# Substitutions in an antibody Fv against an HPt domain-containing protein

The target is an HPt domain-containing protein from Campylobacterales, possibly one domain of it: MKKELPYFDRCFIEMKEMFNLPDDIFFELNDAFFDIAFQQIELLRTALLQKDMEQLILHSHTLKGSSASLRHLTISNLSSEIEDHAKANEPFDYATAIYTLSQNLATLRSQYMNWKPHRQSTHP

The starting Fv, numbered sequentially along each chain, is: VH: QVQLQQSGPELEKPGASVKISCKASGYTFTNYTMNWVKQSHGKSLEWIGLIIPIVDFASYNQKFRGKATLTVDKSSSTAYMDLLSLTSEDSAVYFCARNILGSGPLDYWGSGTPVTVSS VL: DIELTQSPAIMSASPGEKVTMTCSASSSVSYMHWYQQKSGTSPKRWIYDTSNLASGVPGRFSGSGSGNSYSLTISSVEAEDDATYYCQQSVKSPWTFGSGTKVEIK

Backbone model:
């Protein structure tokens, strides 16, 4: 029955129920999210190159929080994995994890950019 | 260290207005929402509403529309609540409390601002 | 609005006893949060997303439930557990709290 809705329609329904959020605010939040999230990816890459575990924790925590706030749970879970390993100071393939996070974020942005005009044309 | 520093106690007359502040520190202010919660003397907690600083959008419990107005100043990481047309029923302790948008739990709370409306 | 009804309103317990309090929702919710408040202080996040203990919460606390019925259990109460516990839903606006369960430790 439900699970057939497009991803961003499902995200919007959840956020509307949780926060009583109108369409234009949902668009503003996602627009801002993607701009900031790609900046966070670059900061994670820099932290890794510098072997700066505190910065890995900080930036993965930030991306975890902001993506969760917009119901982008795949991004939040990937970010949480980086944060958890960095806090534990354990061997972990951070380079692959950051790459995977970056690729998932890019795919999500493409879905959003395709969905947004359609939503605007069917719900003026 | 996350802190939510609320303004001090208020004593007001019926019909007055009051503005309560909540200054946030120790975290990225725009990654969280700020909530306001009323606790009447010896009573349960009532959610007044929230404000999302990154987009300056407020959502209200219908019970408090027209009574409360929520605003933020992102440059000082401070949230505000205005209470209008005070009556004795507005006497309570008012808390600010944050959550990560999407997760729902109020993970840090301010110390509370007592408001007393005397007649 | 989703109404949360907590039971009992007040309970007494002796150190070492097991206590359980409930939170009943008027409409189904997918998770529940719990807060502890001691007299004269702010509430503290205690249990979130039904069963996760907040940082610093003793292991004697647990949360469970689904749908319309949630509970908080203290397996062996201690004096420091003397407080009021509130459930809260953040599934649907307006967010709502239960009326609280006051636990008095004798």
């Amino acid at each position: 029955m439900k699970k057939e809705l497009p991803y961003f329609d499902r995200c919007f329904i959840e956020m509307k129920e949780m926060f009583n959020l109108p369409d234009d605010i949902f668009f503003e939040l996602n627009d801002a999210f993607f701009d900031i999230a790609f900046q966070q990816i670059e900061l994670l890459r820099t932290a890794l190159l510098q072997k700066d575990m505190e910065q890995l924790i900080l930036h993965s925590h930030t991306l975890k929080g902001s993506s969760a706030s917009l119901r982008h749970l795949t991004i939040s879970n990937l970010s949480s994995e980086i944060e958890d390993h960095a806090k534990a100071n354990e061997p972990f393939d951070y380079a692959t994890a950051i790459y995977t996070l970056s690729q998932n974020l890019a795919t999500l942005r493409s879905q959003y950019m395709n969905w947004k005009p359609h939503r605007q044309s069917t719900h003026p | 260290q996350v802190q939510l520093q609320q303004s001090g106690p208020e004593l007001e007359k019926p019909g007055a207005s009051v503005k309560i502040s909540c200054k946030a520190s120790g975290y990225t202010f725009t990654n969280y929402t700020m909530n306001w919660v009323k606790q009447s003397h010896g009573k349960s907690l009532e959610w007044i509403g929230l404000i999302i600083p990154i987009v300056d959008f407020a959502s209200y419990n219908q019970k408090f529309r027209g009574k409360a107005t929520l605003t933020v100043d992102k440059s000082s990481s401070t949230a505000y609540m205005d209470l209008l047309s005070l009556t004795s029923e507005d006497s309570a302790v008012y808390f600010c409390a944050r959550n990560i948008l999407g997760s729902g739990p109020l993970d840090y709370w301010g110390s509370g601002t007592p408001v007393t409306v005397s007649s | 609005d989703i109404e949360l009804t907590q039971s009992p309103a007040i309970m007494s317990a002796s150190p070492g006893e097991k206590v359980t309090m409930t939170c009943s929702a008027s409409s189904s919710v997918s998770y529940m949060h719990w807060y502890q408040q001691k007299s004269g202080t702010s509430p503290k996040r205690w249990i979130y997303d039904t069963s996760n203990l907040a940082s610093g919460v003793p292991g004697r606390f647990s949360g469970s439930g689904s749908g319309n019925s949630y509970s908080l259990t203290i397996s062996s109460v201690e004096a420091e557990d003397d407080a009021t516990y509130y459930c809260q839903q953040s599934v649907k606006s307006p967010w709502t709290f239960g009326s609280g369960t006051k636990v008095e430790i004798k």

All structures and binding effects here are model predictions, not experimental findings.

## Round 1: heavy L50E

The way I read the prediction, heavy L50E is a loss for binding. Both side chains at this CDR-H2 position pack against target F19, but glutamate brings a charge to a nonpolar ring, probably paying to shed water without gaining a partner. The starting design remains the current lead.

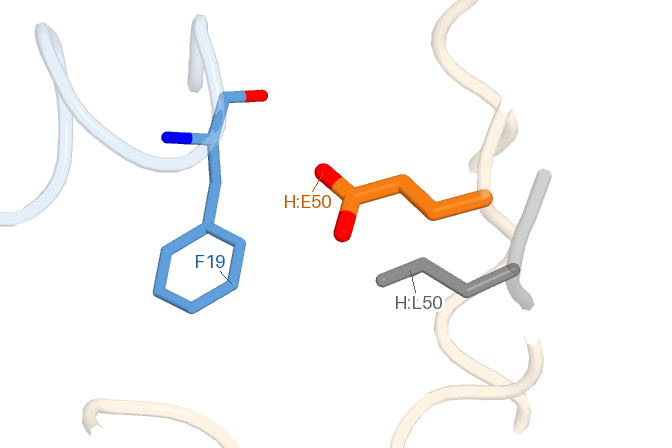
Heavy L50E beside target F19, with the old side chain gray, the new one orange and target residues blue. The close-ups each come from a single predicted structure, whose polar contacts are dashed; a bond that most other predictions lack is treated as absent in the text.

## Round 2: heavy N31F/G104P

With heavy N31F/G104P, the binder is predicted to bind much as before. In CDR-H1, heavy N31 only grazes target T62 and S66, whereas phenylalanine packs against T62 and makes a backbone hydrogen bond to target S69. In CDR-H3, heavy P104 gains contact with target M18 while light W95 stops packing there, so gains and losses may cancel. Neither substitution is kept.

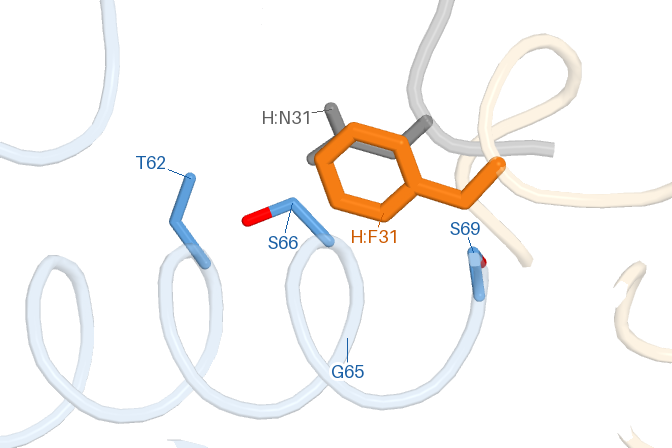
Heavy N31F with target T62, G65, S66 and S69.

## Round 3: heavy N31F/I100N

When heavy N31F/I100N is introduced, the modelled complex is tighter. This time heavy F31 lies against target F33, I36 and S66, a largely nonpolar helical surface suited to an aromatic ring, and its backbone bonds to target S69. In CDR-H3, heavy N100 packs against S69, which isoleucine only brushed.

The ring's different placement from round 2 may matter, but neither substitution is tested alone. Both enter the current lead.

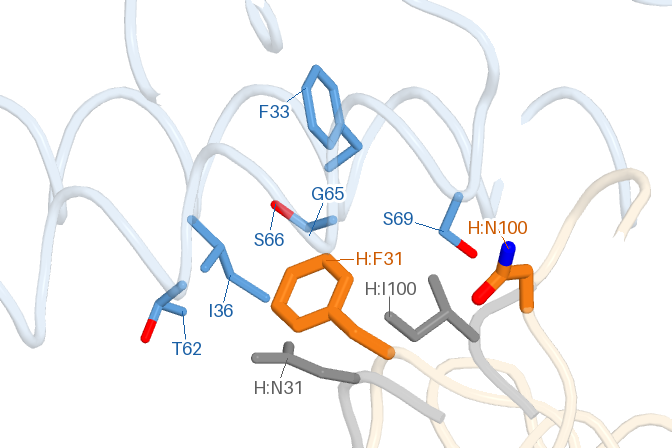
Heavy N31F/I100N with target F33, I36, S66 and S69.

## Round 4: heavy G102N/light W95D

The predicted affinity of heavy G102N/light W95D falls far behind the current lead. Heavy G102 had a backbone hydrogen bond to target S69, while light W95, in CDR-L3, bonded to the backbone of target M18 and packed against F19.

The variant cannot be placed reliably, so its contacts are unknown. Losing glycine's flexibility or trading a large ring for a charge could each be responsible. Both are discarded.

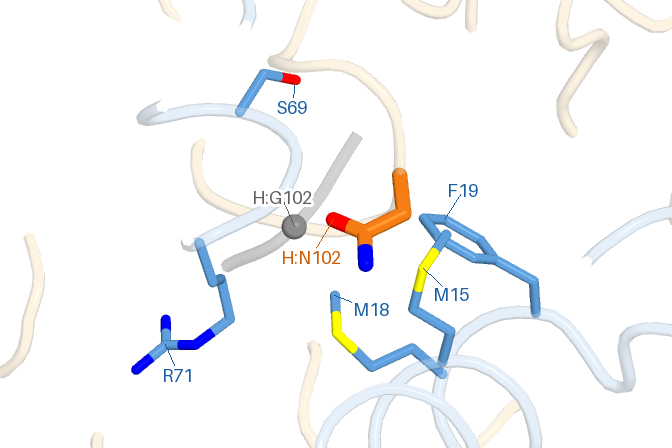
Heavy G102N, laid onto the earlier design's pose, with target M15, M18, F19, S69 and R71.

## Round 5: heavy F29S

Heavy F29S makes the binder a better one in the model. Neither residue at this CDR-H1 position holds a steady target contact, so the effect is presumably indirect, perhaps through loop shape. Heavy F31 now reaches target A32, and heavy L101 gains target F19 while giving up L70. The substitution joins the current lead.

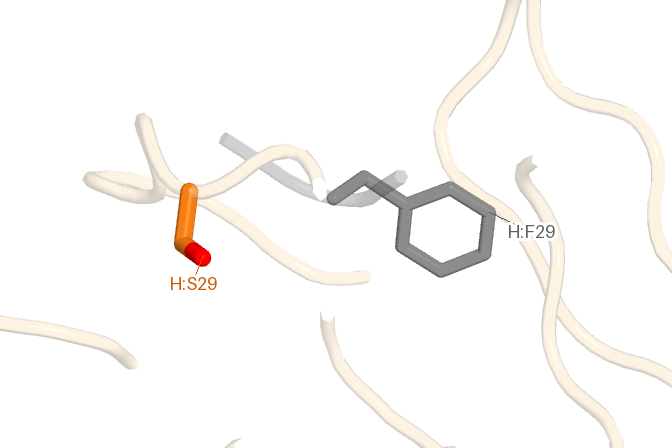
Heavy F29S, with the old binder laid onto the new pose and no target residue near enough to draw.

## Round 6: heavy Y27W/S103H

As I see it, heavy Y27W/S103H is a predicted gain for binding. Heavy position 27 makes no steady contact before or after. In CDR-H3, heavy S103 made none either, but histidine packs against target E14 and hydrogen-bonds to it.

A longer side chain that can donate a hydrogen bond suits a carboxylate, although an indirect contribution from the tryptophan remains possible. Both are carried forward.

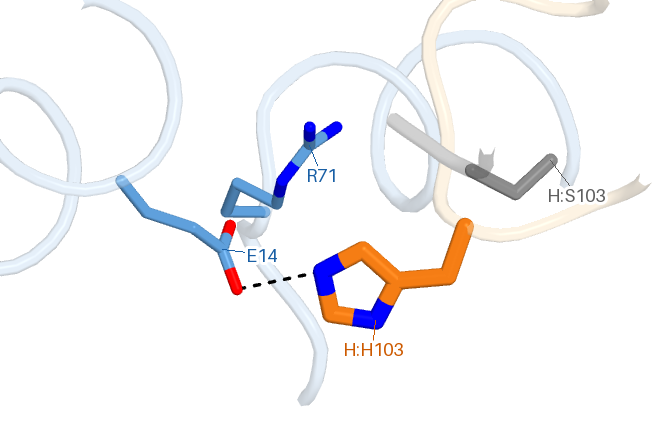
Heavy S103H with target E14 and R71.

## Round 7: heavy L101Y/light S93V

With heavy L101Y/light S93V, the binder is expected to bind far less avidly. Heavy L101 packed against target F19 and S69, with a backbone bond to R71; tyrosine lies against target G65 and A68 instead. Heavy H103 also loses target E14.

Light V93 keeps serine's backbone bond to target E17 and adds packing on F19 and N20, so suspicion falls more on the tyrosine. Neither is kept.

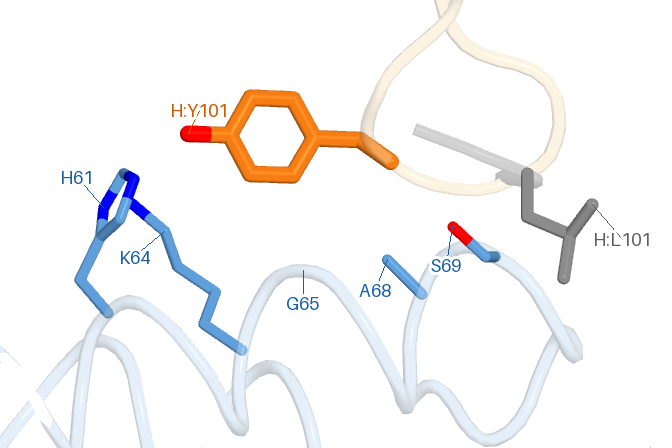
Heavy L101Y, with the old binder laid onto the new pose, near target K64, G65, A68 and S69.

## Round 8: heavy L50S/L101F

When heavy L50S/L101F is introduced, the computed complex is much weaker. Both leucines packed against target F19. Now heavy S50 has no steady contact, heavy F101 only skims target S69, and heavy H103 again loses target E14.

Together with round 7, this suggests that an aromatic ring fits poorly at heavy position 101, though both rounds include a second change. The current lead stands.

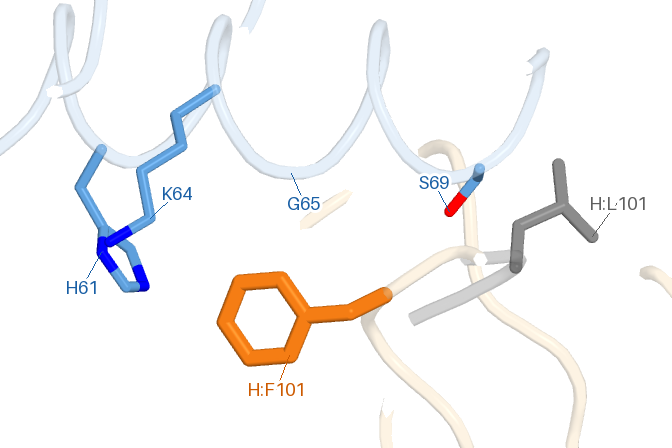
Heavy L101F, with the old binder laid onto the new pose, near target H61, K64, G65 and S69.

## Round 9: heavy F31D/H103S

Set against the current lead, heavy F31D/H103S comes out far behind in predicted affinity. Heavy F31 covered target L29, A32, F33, I36, S66 and L70. Aspartate bonds to the backbone of S66 and touches S69, but leaves the nonpolar residues uncovered. Heavy S103 loses the bond to target E14. Both losses plausibly count, and the pair is dropped.

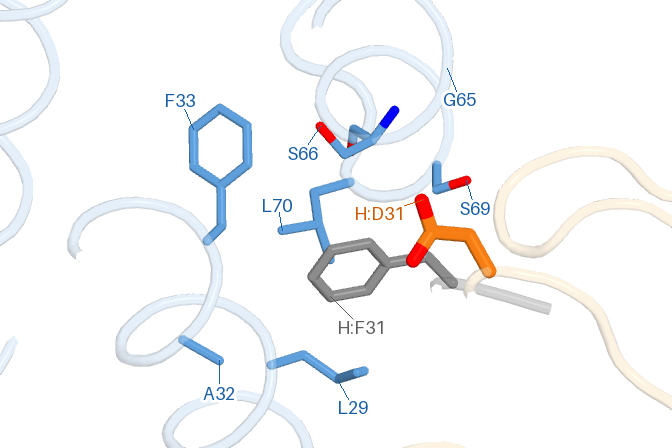
Heavy F31D with target L29, A32, F33, S66, S69 and L70.

## Round 10: heavy F31N/H103S

Heavy F31N/H103S, which restores two starting residues, makes predicted binding far worse. Heavy N31 packs only against target S69, and heavy S103 again misses target E14. Since neutral asparagine also fares badly, aspartate's charge is unlikely to be the whole explanation for round 9. The current lead is unchanged.

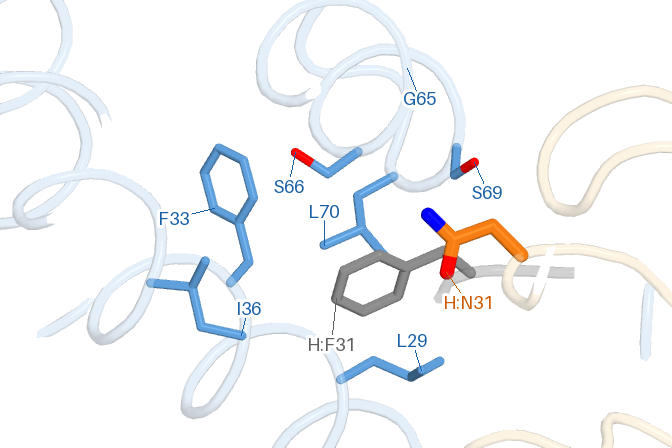
Heavy F31N with target L29, F33, I36, S66, S69 and L70.

## Round 11: heavy F31Y/H103F

I read heavy F31Y/H103F as a large predicted loss for binding. Heavy Y31 retains much of the ring's packing and bonds to the backbone of target L29 and F33, but loses A32 and I36. Heavy F103, whose side chain cannot donate a hydrogen bond, leaves target E14 for A68.

Rounds 9 to 11 all remove the histidine too, so none isolates heavy position 31. This pair is also discarded.

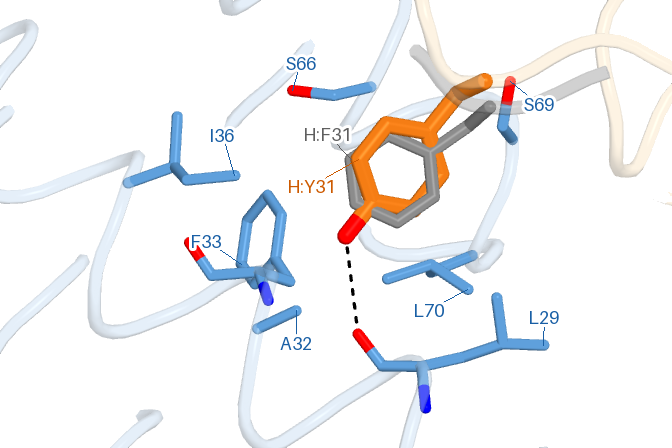
Heavy F31Y with target L29, A32, F33, I36, S66 and L70.

## Round 12: heavy T33A/I52L

With heavy T33A/I52L, the model suggests the binder holds the target less avidly. In CDR-H1, heavy T33 packed against target F19, which the smaller alanine scarcely reaches. In CDR-H2, heavy L52 grazes target L21 and L29 just as isoleucine did. Heavy N100 also loses its backbone bond to target S69. Thinner packing around F19 is a plausible cause, and neither substitution is kept.

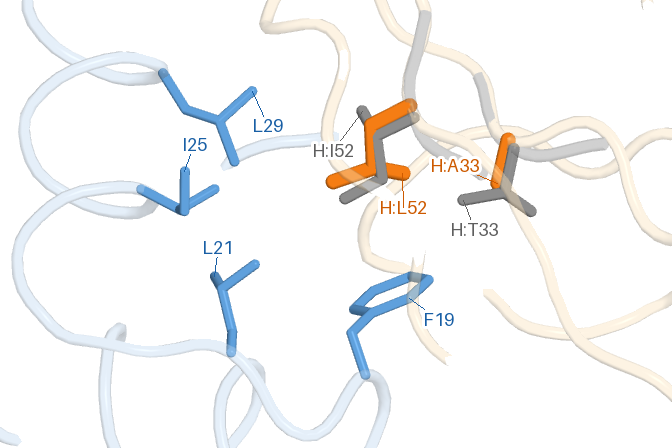
Heavy T33A/I52L with target F19, L21, I25 and L29.

## Round 13: heavy V55Y

When heavy V55Y is introduced, the predicted complex is much weaker. Valine in CDR-H2 fits against target I25, E28 and L29 along a helix. Tyrosine adds hydrogen bonds to the backbone of E28 and L29 but loses I25, while heavy N100, L101 and H103 lose their bonds to target S69, R71 and E14.

The bulkier ring probably shifts the binder enough to disturb CDR-H3, so new local bonds can accompany a net loss. Valine stays.

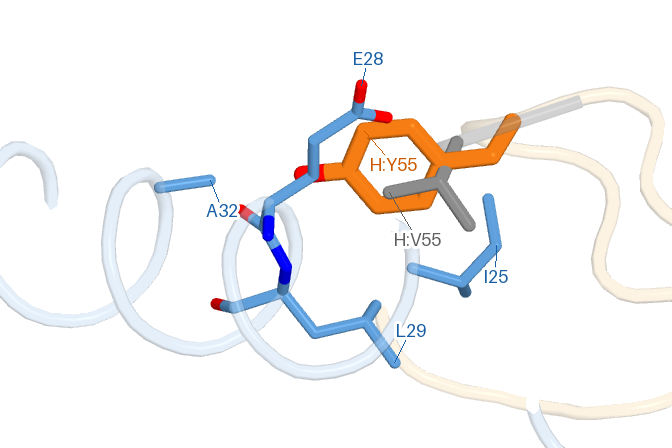
Heavy V55Y with target I25, E28, L29 and A32.

## Round 14: heavy S59F/light Y31K

The computed affinity of heavy S59F/light Y31K trails the current lead by a wide margin. In CDR-H2, heavy S59 hydrogen-bonded to the backbone of target F19; phenylalanine replaces that bond with packing on F19 and N20. In CDR-L1, light Y31 only brushed target M18, whereas lysine puts a positive charge near target R71.

The lost bond and the likely repulsion may both hurt, and the same three CDR-H3 bonds disappear as in round 13. Neither substitution is kept.

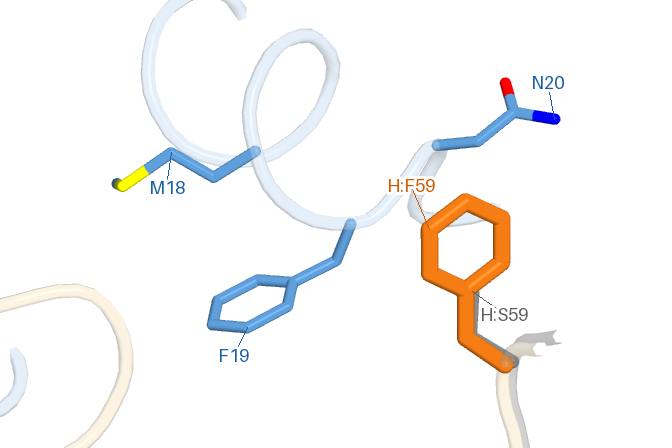
Heavy S59F with target M18, F19 and N20.

## The final design

The best design overall comes from round 6, carries heavy Y27W/F29S/N31F/I100N/S103H, and is predicted to bind far better than the start, with a confidently modelled interface: VH: QVQLQQSGPELEKPGASVKISCKASGWTSTFYTMNWVKQSHGKSLEWIGLIIPIVDFASYNQKFRGKATLTVDKSSSTAYMDLLSLTSEDSAVYFCARNNLGHGPLDYWGSGTPVTVSS VL: DIELTQSPAIMSASPGEKVTMTCSASSSVSYMHWYQQKSGTSPKRWIYDTSNLASGVPGRFSGSGSGNSYSLTISSVEAEDDATYYCQQSVKSPWTFGSGTKVEIK

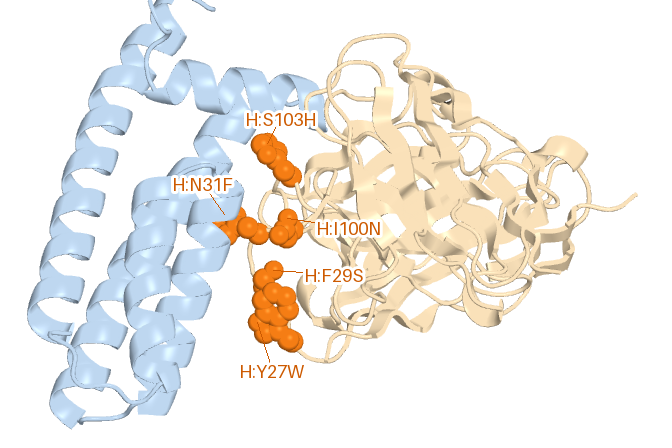
The final complex, with the target pale blue, the binder pale orange and side chains that differ from the start as orange spheres.

## What this target wants from a binder

The predictions favor close, uncharged packing around target F19, supplied by heavy T33, L50 and L101 and light W95. They also favor phenylalanine at heavy 31 over the nonpolar patch of target L29, A32, F33, I36 and L70. Compact heavy V55 suits target I25 and L29, with heavy F57 covering target L21 and P22.

The favored polar side chains are heavy H103 facing target E14 and small heavy S59 bonding to the backbone of target F19. The backbones of heavy N100, heavy L101 and light S93 add bonds to target S69, R71 and E17. Away from the interface, serine is preferred to phenylalanine at heavy 29.

Single substitutions argue against glutamate at heavy 50 and tyrosine at heavy 55. With less certainty, paired substitutions argue against aromatic rings at heavy 59 or 101, small polar residues at heavy 31, losing heavy H103 or light W95, and positive charge near target R71.